# Designing a minibinder against a Comatulida diphosphoinositol polyphosphate phosphohydrolase 1-like protein

The target is diphosphoinositol polyphosphate phosphohydrolase 1-like, from Comatulida.

Target sequence: MAREIRNKDSKMKKKTNSERTYYADGYRKRSASLCFRTSDFDEVLLVSSTGSPENWVVPGGGLEPDESAGDAAVRELKEEAGVIGRVGKHIGDFELEEGGKKKRTSVFCLVFEEELDEWLDKTESGRRRMWFNIKDALNELKKYKHSQSIYLEESLKTR

Starting minibinder: GRRERLTVESATVRPSPYDPDVRRVTLRGTAETTEPDGRTTTEPATVEAAVVGDRVTIIERSGADLSSAPMIATAFEAARRAVRAS

Predicted complex (target, then binder):
Amino acid sequence: MAREIRNKDSKMKKKTNSERTYYADGYRKRSASLCFRTSDFDEVLLVSSTGSPENWVVPGGGLEPDESAGDAAVRELKEEAGVIGRVGKHIGDFELEEGGKKKRTSVFCLVFEEELDEWLDKTESGRRRMWFNIKDALNELKKYKHSQSIYLEESLKTR
Amino acid sequence: GRRERLTVESATVRPSPYDPDVRRVTLRGTAETTEPDGRTTTEPATVEAAVVGDRVTIIERSGADLSSAPMIATAFEAARRAVRAS
């Protein structure tokens, strides 16, 4: 959107929350961020769901135009969870078809660097973050976002 | 022009080591590509999937470039069928 590039007016312009990006085969482009607290992989970072705040999900979302999947994983972790991380291992690309929707999510292990006290989704929606041990994280993800429990399982195989 | 097809030749179903209610499926088969001039090439293909109830997540596709939607749809259907038959 042309206004995004040039906009420095009296209120910070929000990016248009409208345009999803797609691969040539019609799958939506997404990234997800498995941020582990330490190199022991004993705890992973989850965020509260905006649509169902009692539930927890892996940070992630759609790629912006011309954005690499690794860059999206870093950006989504910062925006949704207020965590700075450096992209690490690419765990895999996972396809899901559900309710007529087709998504391909590139999942990354991220190296934890810093927690911020204020972040975008906290301010805009009260979104929460929490470190979960692996067993509890798998249970939380399975009951709400089952494919995301598979992301976590796969990350444990490649350590 | 270019046409792509996945033929699934075998499937192995096993429980996940992390959760026995999750079924892991390995599909093995052949990816066939037909060019506009009629030339056909074939390559072995492998798909790893996880199935919970009737919900399928494709975890990995290897041995051939299975980026076409028809090939991916074939893999989803084959994974469901393999779990139902097991």

All structures and binding effects described here are computed, not measured.

## T57→L

Q: How does the starting design respond to T57→L, in its fourth strand?

A: The modelled interface improves. Threonine rests against target F94 and S147; leucine keeps both and also reaches L96 and I150, probably filling this hydrophobic patch better. Elsewhere, binder D19 gains a hydrogen bond to target H146, while binder I58 loses side-chain packing with target E95. This design becomes the running best.

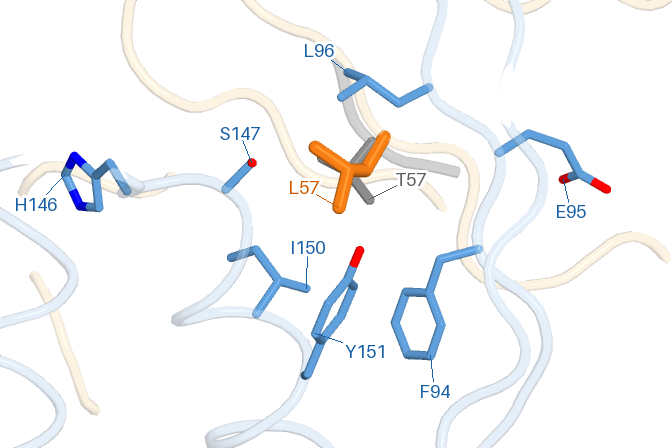
T57→L, with the old side chain gray, the new one orange and target residues, including F94, L96, S147 and I150, blue. These views use one predicted model apiece and draw its polar contacts as dashes; some don't hold up in repeat predictions, and the text doesn't count them.

## D21→P

Q: What follows from D21→P, in a binder loop?

A: A large predicted loss. Aspartate forms a salt bridge with target K142, whereas the proline design cannot be placed reliably on the target. Losing the charge, constraining the backbone or both could be responsible. D21 stays.

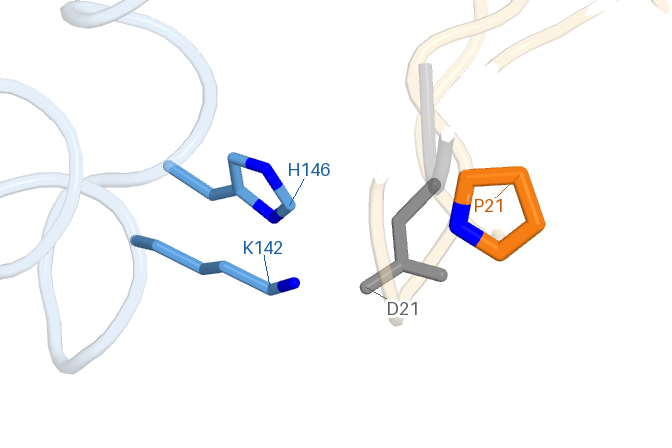
D21→P, laid onto the earlier pose, near target K142 and H146.

## R24→K

Q: Does R24→K, in the binder's second strand, make a difference?

A: Predicted affinity is essentially unchanged. Arginine pairs with target E153 and E154, while lysine pairs only with E154, and both sit near the like-charged K157. The bridge to E153 seems dispensable, and the running best stands.

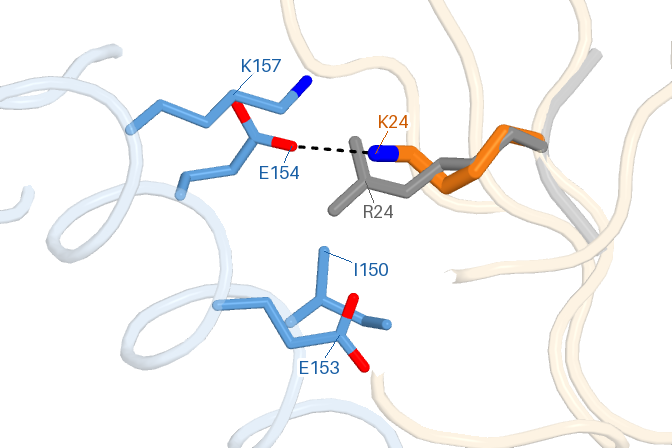
R24→K beside target E153, E154 and K157.

## A50→K

Q: What does A50→K do in the binder's third strand?

A: It is expected to reduce affinity sharply. Alanine lies against target I150, and with lysine no dependable binding arrangement emerges. A long, charged side chain probably fits poorly against this nonpolar neighbor, so A50 remains.

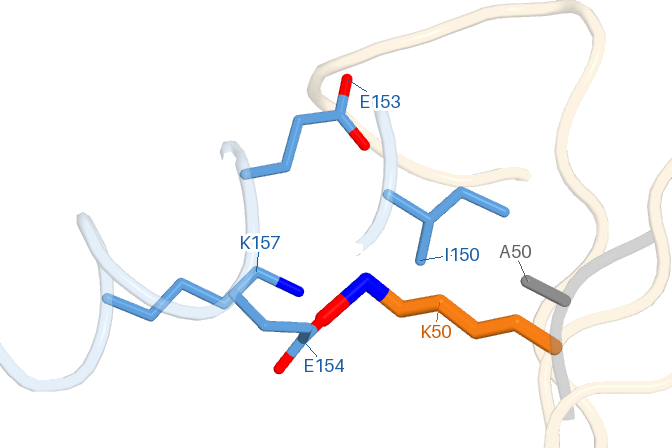
A50→K with target I150, E153 and E154.

## L57→K

Q: How does the binder fare with L57→K, in the fourth strand?

A: The modelled interface deteriorates severely. Leucine nestles among target F94, L96, S147 and I150, but the lysine design finds no convincing position. Burying a charge in this largely hydrophobic patch is the likely cost. L57 is kept.

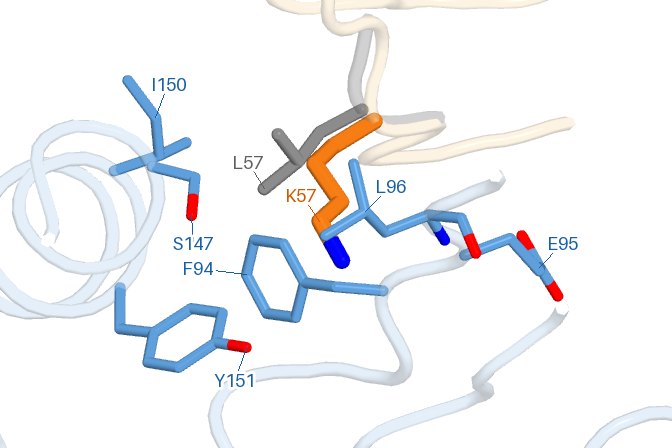
L57→K, laid onto the earlier pose, among target F94, L96, S147 and I150.

## R24→Y

Q: What is the effect of R24→Y, in the binder's second strand?

A: This replacement is expected to enhance affinity. Arginine's salt bridges to target E153 and E154 give way to a hydrogen bond with E153 and packing against I150. A neutral ring may suit this spot because it offers a polar group without putting a positive charge beside target K157. The running best now carries T57→L + R24→Y.

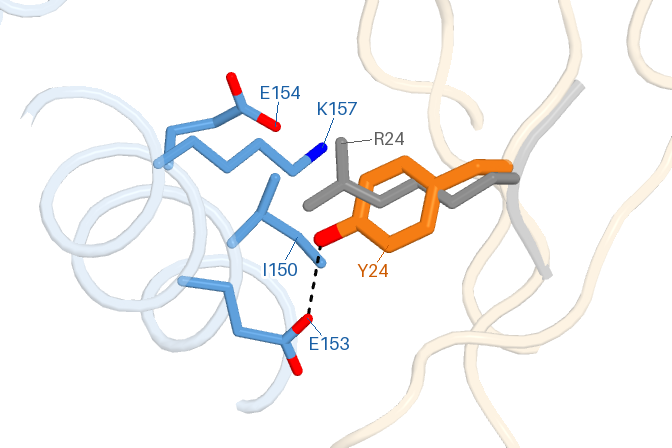
R24→Y beside target I150, E153, E154 and K157.

## L66→P

Q: What happens with L66→P, in a binder loop?

A: The modelled interface is about as good as before. Leucine has no persistent contact with the target, and proline only grazes target D25, E95 and R104. The position appears peripheral, and the replacement is not adopted.

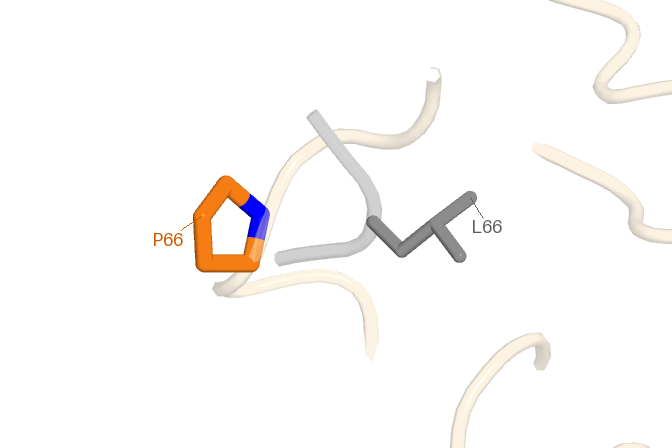
L66→P, with no target residue near enough to be drawn.

## Y18→T

Q: How does Y18→T, in a binder loop, compare with the running best?

A: It brings a predicted loss. Tyrosine lies across target L138, E153 and L156, whereas threonine offers only a hydrogen bond to E153. Binder S16 and Y24 also lose their hydrogen bonds to that glutamate, and binder L57 parts from target S147. The ring probably both covers the leucines and steadies its neighbors, so Y18 stays.

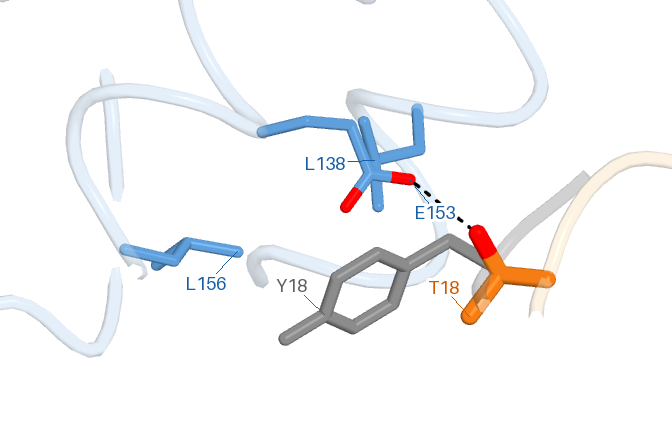
Y18→T with target L138, E153 and L156.

## V22→S

Q: What comes of V22→S, in the same binder loop?

A: Affinity is expected to fall. Valine sits against target H146 and I150, while serine merely brushes H146. The smaller, polar side chain presumably leaves nonpolar surface uncovered. V22 is retained.

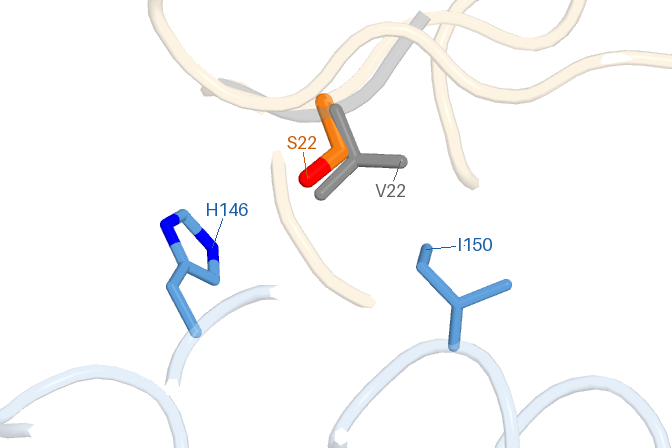
V22→S next to target H146 and I150.

## V22→F

Q: And what comes of V22→F at that binder position?

A: The predicted loss is large. In place of valine's fit against target H146 and I150, the model offers no trustworthy arrangement. Phenylalanine may be too bulky, which together with the serine result suggests a need for a compact hydrophobic group. Valine stays.

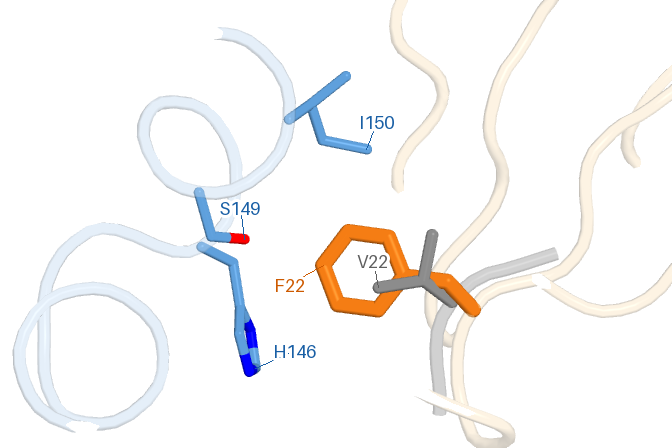
V22→F next to target H146, S149 and I150.

## D19→G

Q: How does the design respond to D19→G, also in this loop?

A: The modelled interface deteriorates markedly. Aspartate makes a salt bridge with target K142 and a hydrogen bond with H146; glycine holds no lasting contact. Binder Y18 shifts from target L138 and L156 to I150 and E154, and binder S16 lets go of target E153. A new backbone hydrogen bond from binder V56 to target E97 does not compensate. D19 probably anchors the loop, and it is kept.

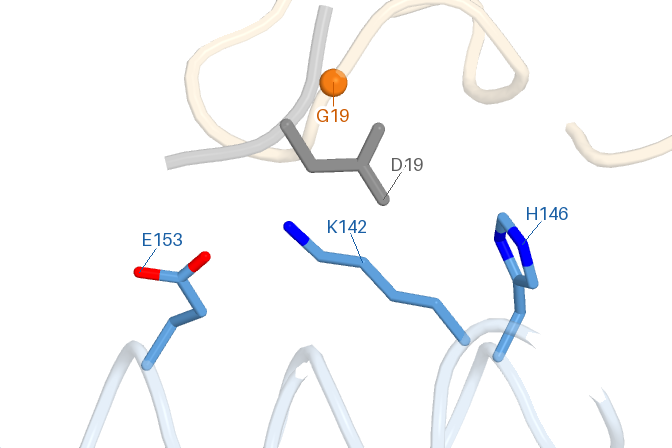
D19→G near target K142, H146 and E153.

## S62→P

Q: What does S62→P do in the loop after the binder's fourth strand?

A: It yields a predicted gain. Serine makes no sustained contact, whereas proline settles against target H90, I91 and G92. Binder E60 now packs with target D93 and forms a backbone hydrogen bond to it, though it also nears the like-charged E95. Binder R61 gives up both its salt bridge with target E95 and its unfavorable proximity to R104. Proline's rigid ring may help extend the pairing between binder and target strands. The running best becomes T57→L + R24→Y + S62→P.

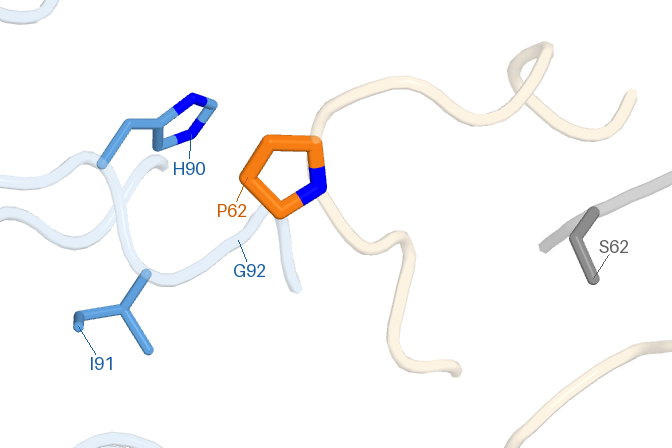
S62→P by target H90, I91 and G92, with the old binder laid onto the new pose.

## E60→Y

Q: What is the result of E60→Y, in the binder's fourth strand?

A: It is expected to reduce affinity. Tyrosine preserves the backbone bond to target D93 and the packing with D93 and E95, and it swaps charge repulsion for a hydrogen bond to E95. However, binder I72 loses target Y27 and binder F76 loses target L96. The bulky ring may nudge the binder's helix away, so E60 remains.

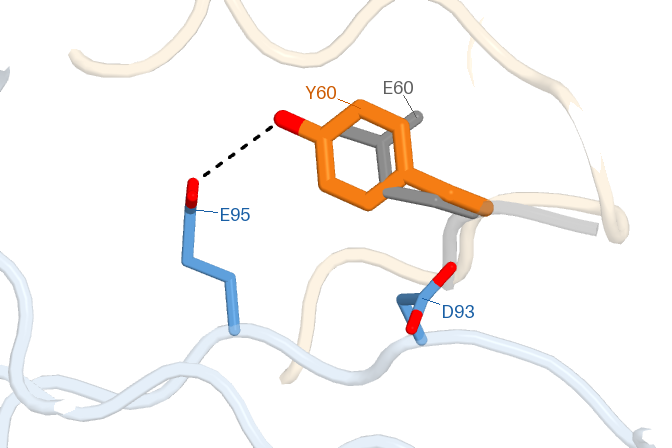
E60→Y beside target D93 and E95.

## F76→I

Q: Does F76→I, in the binder's helix, change the prediction?

A: Predicted affinity holds roughly level. Phenylalanine spans target E95, L96 and E97, while isoleucine reaches only E97. The ring's broader coverage apparently adds little. The running best keeps F76.

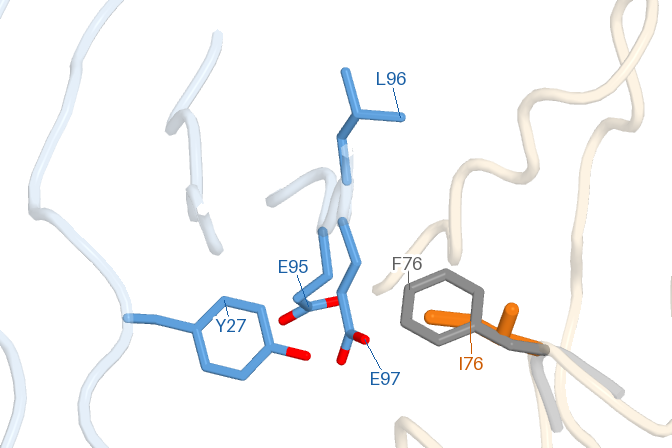
F76→I with target Y27, E95, L96 and E97.

## I59→N

Q: How does I59→N fare in the binder's fourth strand?

A: The modelled interface deteriorates. Both side chains touch target F94, but a polar amide is probably a poorer partner for that aromatic ring. Binder E60 also loses its packing with target D93, and moving binder R61 away from the like-charged target K157 does not make up the difference. I59 stays.

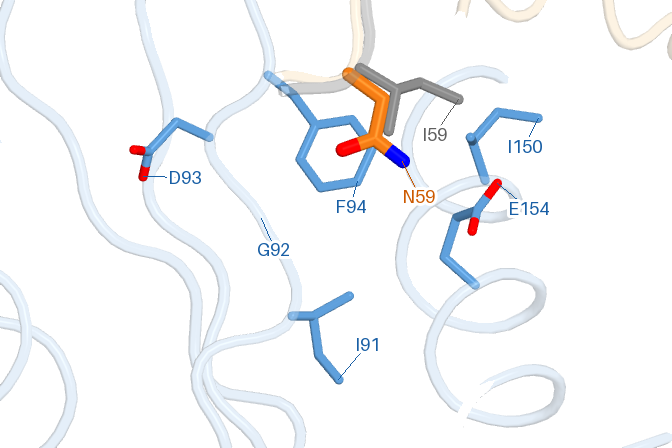
I59→N near target D93, F94 and I150.

## Y24→H

Q: What follows from Y24→H, in the binder's second strand?

A: There is no clear predicted gain or loss. Histidine retains the hydrogen bond to target E153 but gives up tyrosine's packing with I150 and K157, while binder D19 no longer sits near the like-charged E153. A largely neutral, hydrogen-bonding ring may therefore matter more here than the extra packing. Y24 is retained.

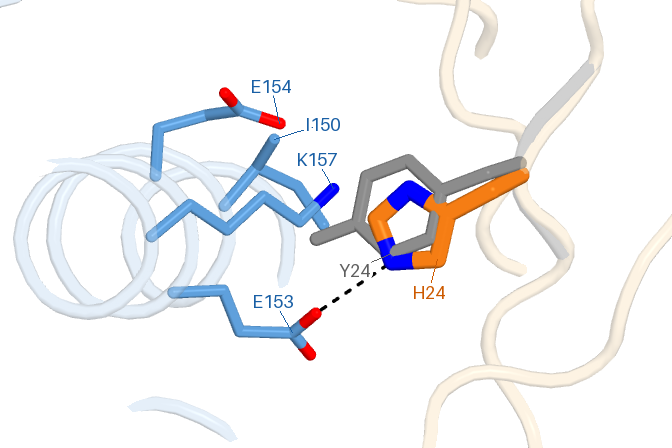
Y24→H beside target I150, E153 and K157.

## L66→V

Q: What is the effect of L66→V, in a binder loop?

A: Affinity is expected to stay much the same. Leucine now skims target D93, and valine has no regular contact. As with proline, the position seems to contribute little, and the running best is unchanged.

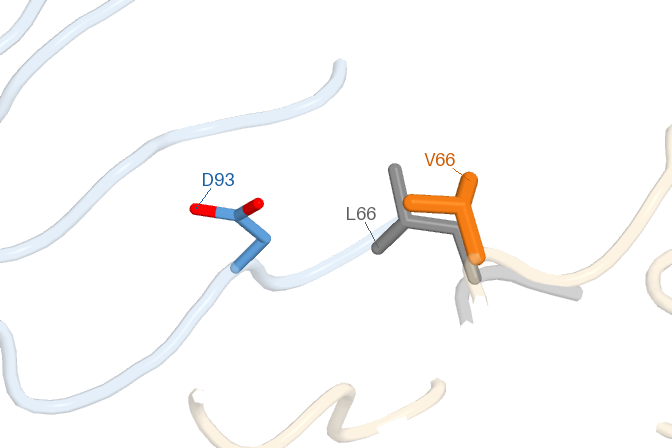
L66→V near target D93.

## R55→Q

Q: What happens with R55→Q, in the binder's fourth strand?

A: The modelled interface neither improves nor deteriorates appreciably. Arginine lies against target E98 and forms a salt bridge with it; glutamine hydrogen-bonds to E98 and touches L96. A neutral polar group seems to serve equally well, and the replacement is not carried forward.

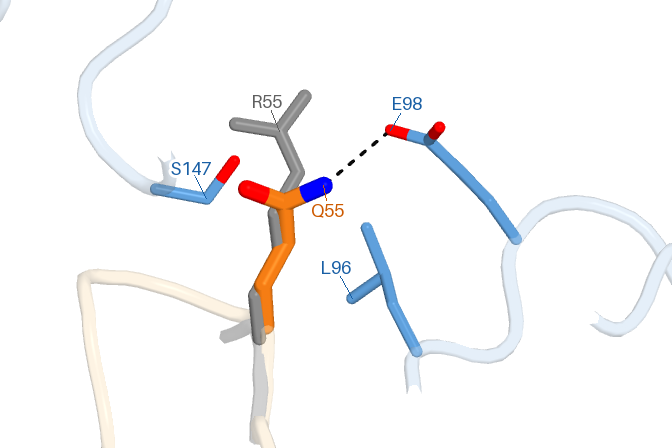
R55→Q with target L96, E98 and S147.

## The overall best design

The best design carries T57→L + R24→Y + S62→P. It shows a large predicted gain over the start, and its interface is modelled with confidence.

Final sequence: GRRERLTVESATVRPSPYDPDVRYVTLRGTAETTEPDGRTTTEPATVEAAVVGDRVLIIERPGADLSSAPMIATAFEAARRAVRAS

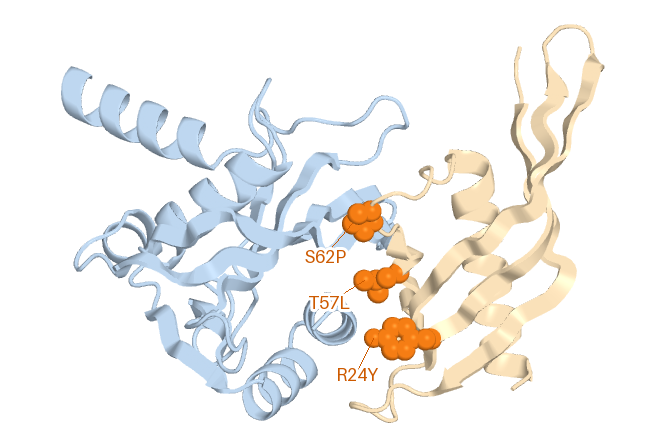
The whole final complex, with the target pale blue, the binder pale orange and the side chains that differ from the start as orange spheres.

## What this target wants from a binder

The predictions favor a binder strand that pairs with the backbone of target D93 and E95, through binder positions 60 and 58, followed by proline at 62 against target H90 to G92. The hydrophobic patch around target F94, L96 and I150 is best served by nonpolar side chains: leucine at binder 57, isoleucine at 59, alanine at 50 and compact valine at 22.

Along the target's helical surface, the predictions favor acidic binder residues at 19 and 21 facing target K142, and tyrosine at 18 covering target L138 and L156. Binder position 24 does best with a ring that hydrogen-bonds to target E153, either tyrosine or histidine. Binder positions 55, 66 and 76 tolerate the replacements tried.

The predictions disfavor lysine at binder 50 or 57, polar side chains at 22 or 59, aromatic bulk at 22 or 60, a smaller side chain in place of Y18, and glycine at 19 or proline at 21 in place of the aspartates.